# Fitting a helical minibinder to a strand edge and its flanking helices

The site poses a problem of mixed chemistry. Methionine, valine and isoleucine side chains on the target's strands lie close to lysine, glutamate, arginine and accessible backbone, so a binder has to cover a greasy surface while accommodating the polar groups around it. The target is a dinitrogenase iron-molybdenum cofactor biosynthesis domain-containing protein from Desulfurobacteriaceae.

Target sequence: MRIAVPVNEDNGLDSTICEHFGHAPYFAIIDVEGESINLSIFPNPAVEHAAGQIPRMLAEKGVNMIIASRMGEKAKLFFKQFGIEAVTGASGTLKDIISRITA

The starting minibinder, 86 residues long: DEEEEFSEELMRELMRFIRIYMALNMGEEARREFREYRSRMSDRELFRYILRRYRDDPDFMEAIRSFMENLRRRMEEEEEERRRRQ

Modelled complex:
Amino acid sequence: MRIAVPVNEDNGLDSTICEHFGHAPYFAIIDVEGESINLSIFPNPAVEHAAGQIPRMLAEKGVNMIIASRMGEKAKLFFKQFGIEAVTGASGTLKDIISRITA
Amino acid sequence: DEEEEFSEELMRELMRFIRIYMALNMGEEARREFREYRSRMSDRELFRYILRRYRDDPDFMEAIRSFMENLRRRMEEEEEERRRRQ
Repeated sequence: MRIAVPVNEDNGLDSTICEHFGHAPYFAIIDVEGESINLSIFPNPAVEHAAGQIPRMLAEKGVNMIIASRMGEKAKLFFKQFGIEAVTGASGTLKDIISRITA
Repeated sequence: DEEEEFSEELMRELMRFIRIYMALNMGEEARREFREYRSRMSDRELFRYILRRYRDDPDFMEAIRSFMENLRRRMEEEEEERRRRQ
């Protein structure tokens, strides 16, 4: 399973969740395979504001899920159209998120 | 049951989604209970338990249904792509 998380920094596990995925300067990719977890972070390549650009970009990277703080219903529908399930309610750092999903 | 249509690989993905959803949206007691049963049940048995246990949680039931739709679409796309290669 490949999970995307919008983050404010490229600071490894100390990176904080960006509350608005559309303005996130970076995306973290968390790969979960059995007990193994792999983390990578890349700059958000979305140069201009086009709706659907982020969901399409993440789908092309094989993302199955986006973990976010909040997300509007319209955005959730866009992600769903690209086969990406949005799960909201996350806060804090990537360390906090990974700790909770691995416990 | 609808879960019977999924391979063991897809059932593992579904149960991984459920675990992540619970980790982000449920309290410690629910998470502890889930971990306890996961150690003693197959993925299919655990899925049936989750559907029964949380049937009155509309947000959780809708999230599960939505993810299952994504899995079905992925199955259809992979099957279609396979046909085109042959």

All structures and binding outcomes here are computed, and none has been measured.

Binder helix 1 lies across the target's Met1, Val32, Met65, Ile67, Val87 and Ile101. Helix 2 touches the target's C-terminus, and helix 4 meets its Lys80, Gly83 and Glu85. Each round mutates the working design, meaning the best so far, and only a predicted improvement is carried forward.

## Round 1: E69L

Per the model, binding after E69L moves neither up nor down. Glu69, on binder helix 4, forms a salt bridge with target Lys80, whereas leucine finds no lasting partner. Hydrogen bonds from binder Ser66 to target Lys80 and from binder Asn70 to target Glu85 also go. Binder Glu62 picks up a salt bridge to that lysine, which may compensate. We keep the starting design.

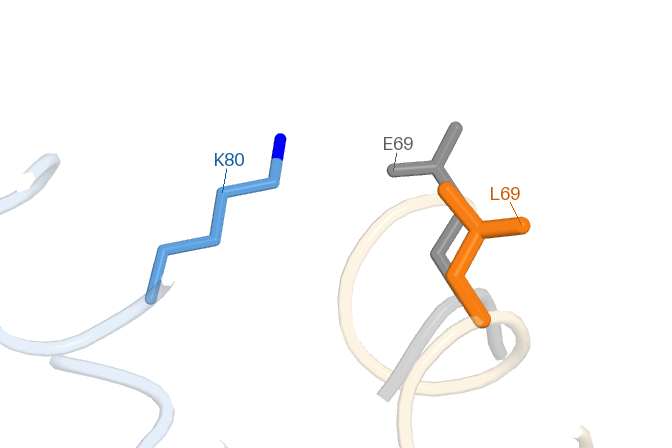
E69L beside target Lys80, with the old side chain in gray, the new one in orange and the target's residue in blue. These views use one predicted model apiece and draw its polar contacts as dashes; the description keeps to bonds found in a majority of the models.

## Round 2: A23S

Swapping in A23S is predicted to make a stronger binder. Ala23, on binder helix 1, rests against target Arg100 and Ile101 and hydrogen-bonds to the arginine through its backbone. Serine keeps that bond and adds one from its hydroxyl to the same arginine, a plausible source of the gain for very little extra bulk. Elsewhere, binder Glu13 settles against target Met1, while binder Leu24 leaves target Ile67. A23S enters the working design.

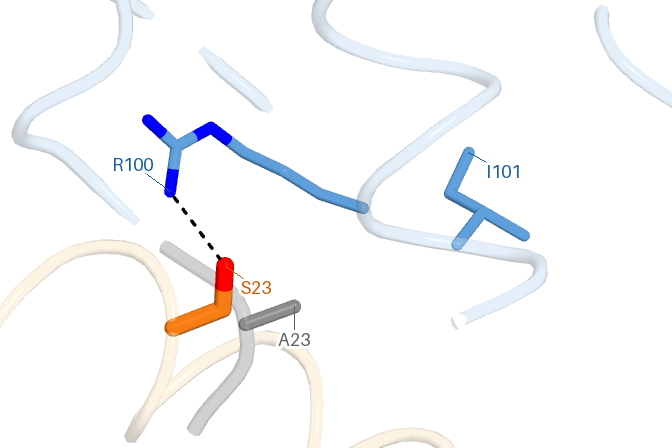
A23S with target Arg100 and Ile101.

## Round 3: F67Q

If F67Q is introduced, binding is expected to weaken. Phe67, on binder helix 4, lies against target Glu85 and makes a backbone hydrogen bond to it. Glutamine still touches the glutamate, but that bond disappears, as does the one from binder Ser23's hydroxyl to target Arg100. A large nonpolar side chain may seat this helix better than a polar amide does. Phe67 stays.

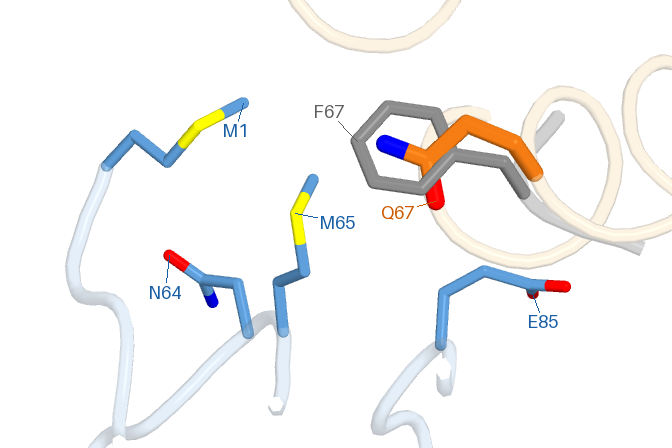
F67Q with target Met1, Asn64, Met65 and Glu85.

## Round 4: F17D and N25S

In the variant carrying F17D and N25S, modelled recognition of the target is poorer than in the working design. On binder helix 1, Phe17 covers target Met65, Glu85 and Val87, and Asn25 hydrogen-bonds to the backbone of target Thr88. Aspartate instead contacts target Met1, and serine only grazes target Val87.

The whole binder shifts. Its Ile20 takes over target Met1 and Val32 as its Glu13 and Arg16 lose their hold there, and its Tyr21 moves onto target Met65. Putting a carboxylate on a nonpolar surface is a likely cost, but the two mutations cannot be separated. Neither is kept.

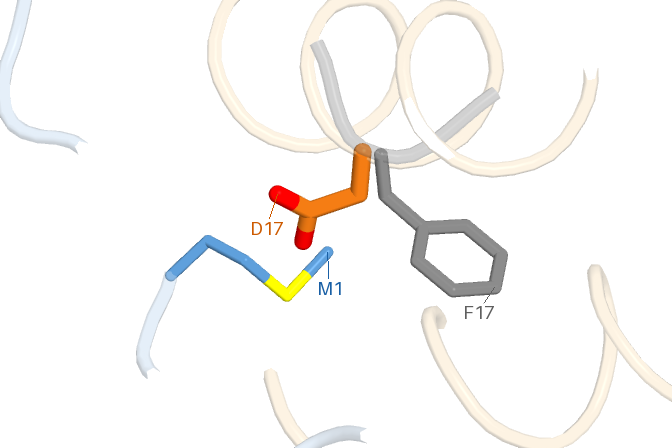
F17D with target Met1, the old binder laid onto the new pose.

## Round 5: R16L

Computed binding moves upward with R16L. Arg16, on binder helix 1, lies across target Met1 and Val32 and hydrogen-bonds to the backbone of target Gly34. Leucine gives up the bond but keeps the packing, which suggests that the arginine's hydrocarbon stem is its useful part and that leucine supplies such a surface without the charge. Binder Tyr21 also gains contact with target Val87, and binder Ser66 a backbone hydrogen bond to target Lys80. R16L joins A23S.

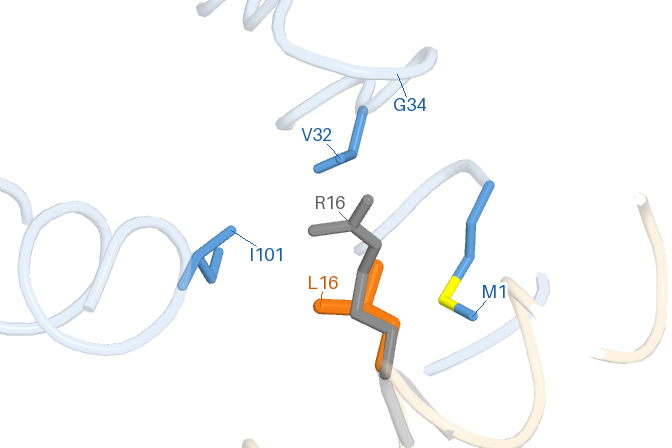
R16L with target Met1, Val32, Gly34 and Ile101.

## Round 6: N70I

Swapping in N70I leaves an equally good binder, by prediction. Asn70, on binder helix 4, touches target Gly83 and hydrogen-bonds to target Glu85. Isoleucine spreads over the target's Lys80, Gly83, Ile84 and Glu85, while binder Ser66 and Phe67 lose their backbone hydrogen bonds to the target. Broader packing seems to balance the polar losses, and the working design is unchanged.

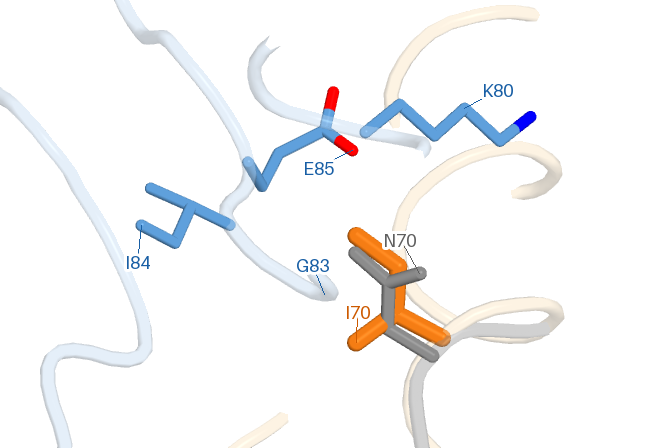
N70I with target Lys80, Gly83, Ile84 and Glu85.

## Round 7: E69K and R73K

If E69K and R73K go in together, predicted binding stays about the same. On binder helix 4, Glu69 pairs with target Lys80, and Arg73 bonds to that lysine's backbone while sitting near its like charge. Neither new lysine holds on to the target, and binder Ser66 and Phe67 lose hydrogen bonds too. These polar links may be worth little in competition with water. The pair is not adopted.

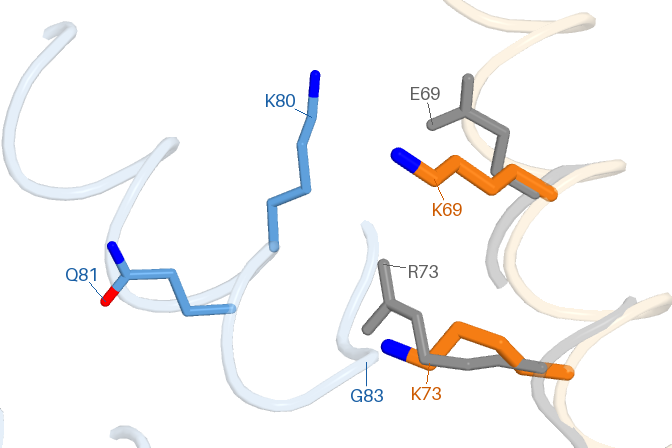
E69K and R73K with target Lys80, Gln81 and Gly83.

## Round 8: S66V

The S66V variant is predicted to recognize the target less well. Ser66, on binder helix 4, hydrogen-bonds to target Lys80 and Glu85, a job that suits a hydroxyl because it can both accept and donate. Valine merely leans on the lysine, and binder Glu69 and Arg73 lose their links to it. Since round 7 sheds those links without penalty, the lost bond to Glu85 or valine's branched bulk is the likelier cause. Ser66 stays.

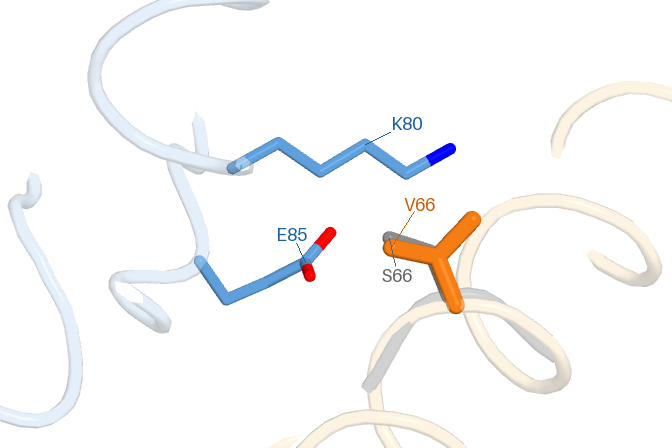
S66V with target Lys80 and Glu85.

## Round 9: L16Q

Per the model, binding after L16Q moves sharply downward. Where binder Leu16 sits against target Met1 and Val32, glutamine only brushes them and Gly34. The loosening runs along helix 1: binder Ile20 leaves target Ile67, binder Tyr21 leaves target Val87, and binder Ser23 loses its hydroxyl bond to target Arg100. Arginine and leucine both pack here, so glutamine probably offers too little hydrocarbon. We keep Leu16.

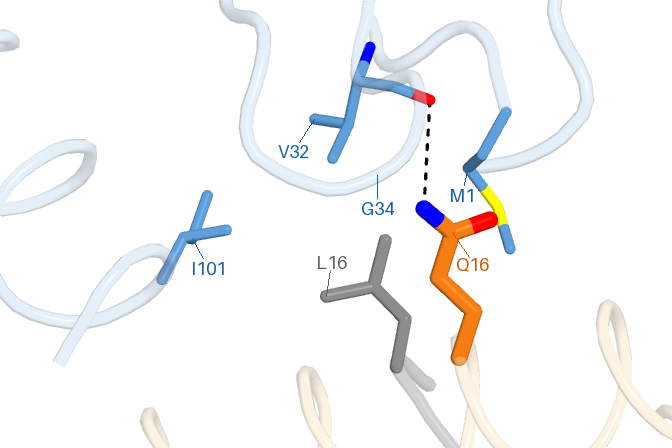
L16Q with target Met1, Val32, Gly34 and Ile101.

## Round 10: D1G and R19K

Swapping in D1G and R19K gives a stronger predicted binder. The binder's first residue has no stable contact as either aspartate or glycine. On helix 1, Arg19 hydrogen-bonds to the backbone of target Ile101, and lysine reaches the backbone of target Ala103 as well. Its compact ammonium group may fit well among the oxygens at the target's chain end, although a contribution from D1G cannot be excluded. Both are carried forward.

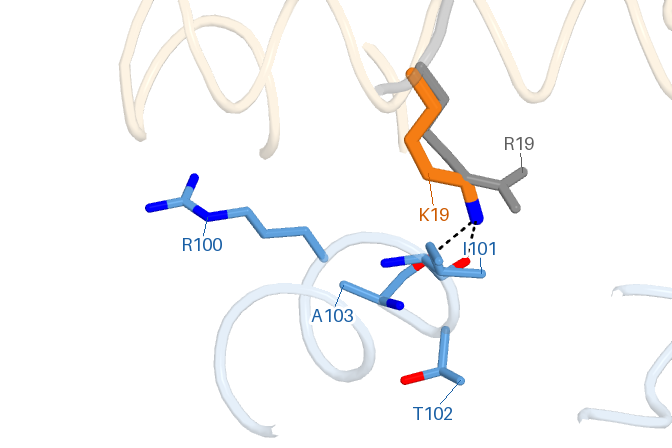
R19K with target Arg100, Ile101, Thr102 and Ala103.

## Round 11: D57E and N70I

With D57E and N70I introduced, binding is expected to stay about level. Binder position 57, in a loop, engages the target in neither form. Binder Asn70 now hydrogen-bonds to target Lys80 as well as Glu85, and isoleucine again trades bonding for packing. Binder Ser66 loses its backbone bond to that lysine, and binder Arg65 brings a like charge near it. Neither mutation is retained.

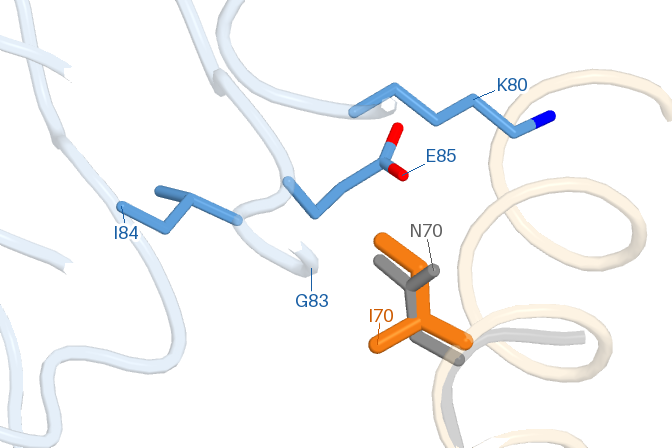
N70I beside target Lys80, Gly83, Ile84 and Glu85.

## Round 12: R31Y and F67M

In the R31Y and F67M variant, computed recognition roughly equals that of the working design. Arg31, on binder helix 2, sits near the like charge of target Arg100. Tyrosine instead hydrogen-bonds to that residue's backbone, and binder Glu28 gains a salt bridge to it. At binder position 67, methionine keeps phenylalanine's contact with target Glu85 but not the one with target Met1. A gain and a loss may cancel, or both may be negligible. The pair is set aside.

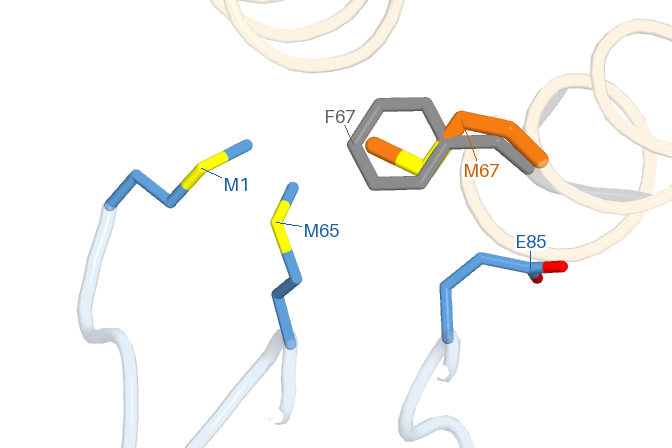
F67M with target Met1, Met65 and Glu85.

## Round 13: E4D

Modelled binding moves neither way after E4D. The residue lies in the binder's N-terminal loop, where neither acid makes a lasting contact with the target. Glu4 remains.

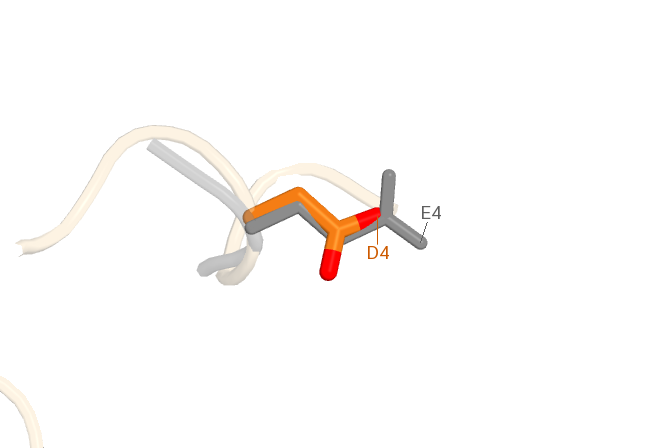
E4D, with no target residue close enough to draw.

## Round 14: N70I

Swapping in N70I alone is predicted to leave the binder about as good as before. Hydrogen bonds to target Lys80 and Glu85 give way to packing against target Gly83, Ile84 and Glu85. Binder Arg65 replaces Arg73 as the positive charge near the target lysine. The exchange again looks even, and Asn70 stays.

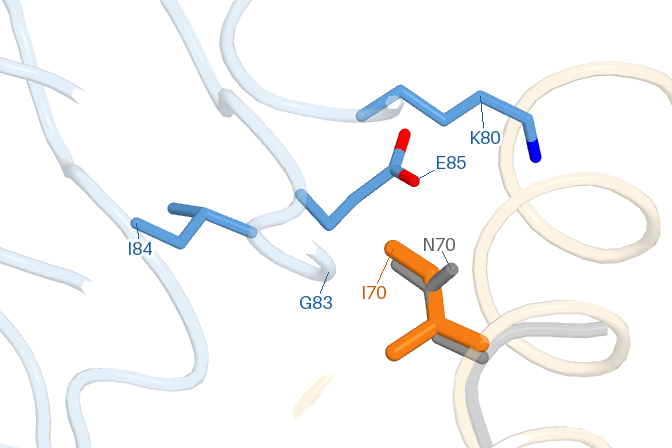
N70I and the target's Lys80, Gly83, Ile84 and Glu85.

## Round 15: E13L and N70D

If E13L and N70D are introduced, predicted binding weakens. Position 13, on binder helix 1, contacts target Met1 with either side chain. Binder Asp70 forms a salt bridge with target Lys80 but also places a negative charge beside target Glu85. Neutral asparagine and isoleucine are both tolerated here, so repulsion is a reasonable suspect, though E13L may share the blame. Both are dropped.

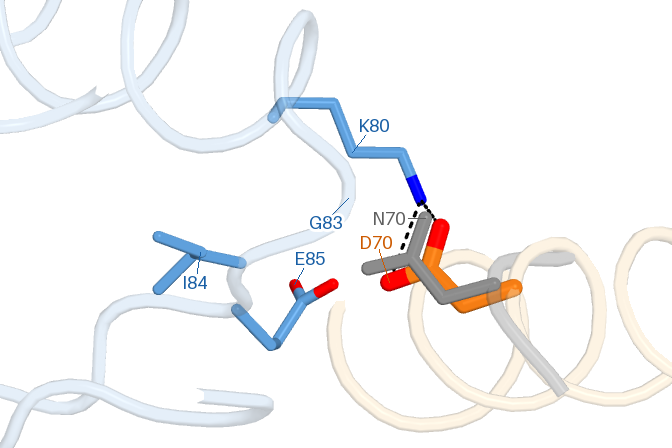
N70D with target Lys80, Gly83, Ile84 and Glu85.

## Round 16: E5F

The E5F variant recognizes the target about equally well in the model. Glu5, in the binder's N-terminal loop, has no regular partner on the target, and the aromatic ring finds none either. Glu5 is kept.

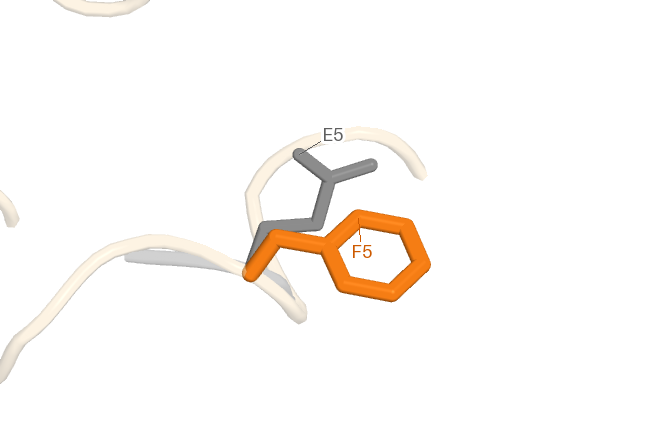
E5F, with no target residue near enough to show.

## Round 17: Y21F

Per the model, binding holds level after Y21F. Tyr21, on binder helix 1, rests on target Val87, which phenylalanine only skims. Neither the hydroxyl nor the closer contact appears essential. The working design keeps tyrosine.

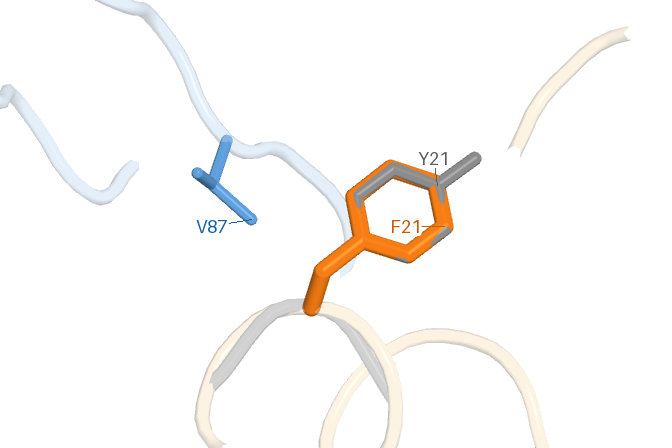
Y21F with target Val87.

## Round 18: I20V

Swapping in I20V is expected to give an equally good binder. Ile20, on binder helix 1, sits among target Met65, Ile67 and Ile101. Valine, one carbon smaller, keeps Ile67 and exchanges the others for target Val87. This nonpolar surface seems to accommodate either branched residue, and Ile20 stays.

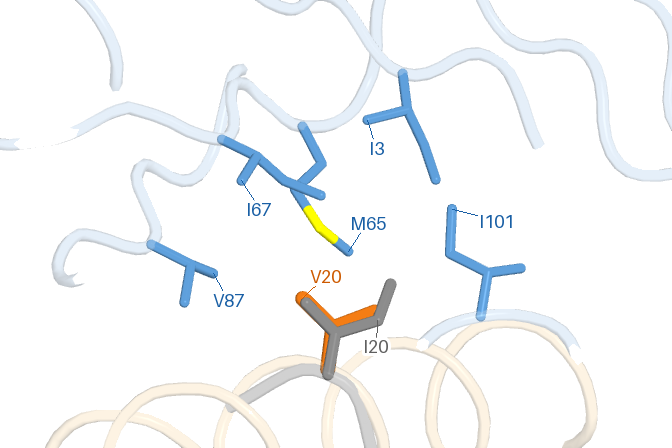
I20V with target Ile3, Met65, Ile67, Val87 and Ile101.

## Round 19: R72A

If R72A is introduced, computed binding stays about the same. Although Arg72 is on binder helix 4, it has no persistent contact with the target, and nor does alanine. The mutation is not taken up.

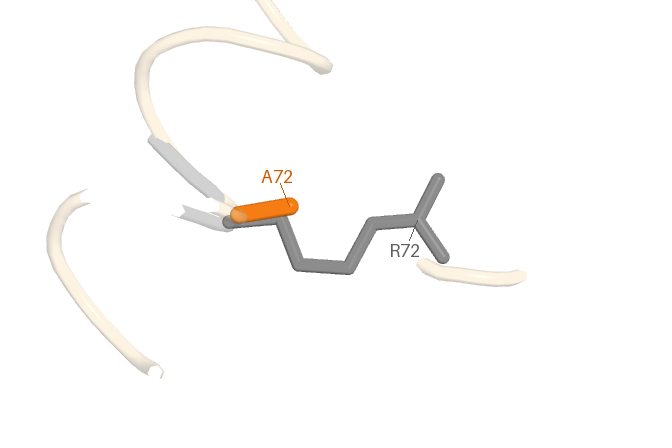
R72A, with no target residue close enough to draw.

## What this target wants from a binder

The best design carries D1G, R16L, R19K and A23S. It is predicted to bind far better than the start, with a confidently modelled interface.

Final sequence: GEEEEFSEELMRELMLFIKIYMSLNMGEEARREFREYRSRMSDRELFRYILRRYRDDPDFMEAIRSFMENLRRRMEEEEEERRRRQ

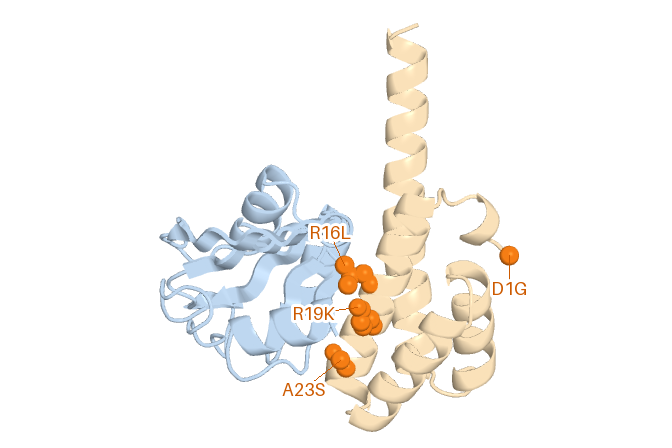
The final complex, with the target in pale blue, the binder in pale orange and the side chains that differ from the start as orange spheres.

The predictions favor a nonpolar face on binder helix 1: leucine at 16 against target Met1 and Val32, phenylalanine at 17 over target Met65 and Val87, and isoleucine or valine at 20 on target Ile67. Around that face they favor polar groups that reach the target's C-terminal end. Serine at 23 improves on alanine beside target Arg100, although only its backbone hydrogen bond persists in the final model. Lysine at 19, tested only alongside D1G, bonds to the backbone of target Ile101 and Ala103.

On binder helix 4, they favor a small hydroxyl at 66 between target Lys80 and Glu85, a large nonpolar residue at 67 and a neutral one at 70. The charged contacts at 69 and 73 appear dispensable, and the single mutations at 4, 5 and 72, which lack target contacts, make no evident difference.

Above all, the predictions argue against glutamine at binder position 16, and also against glutamine at 67 and valine at 66. Aspartate at 17 or 70 looks unfavorable too, with the caution that each was tried only together with another mutation.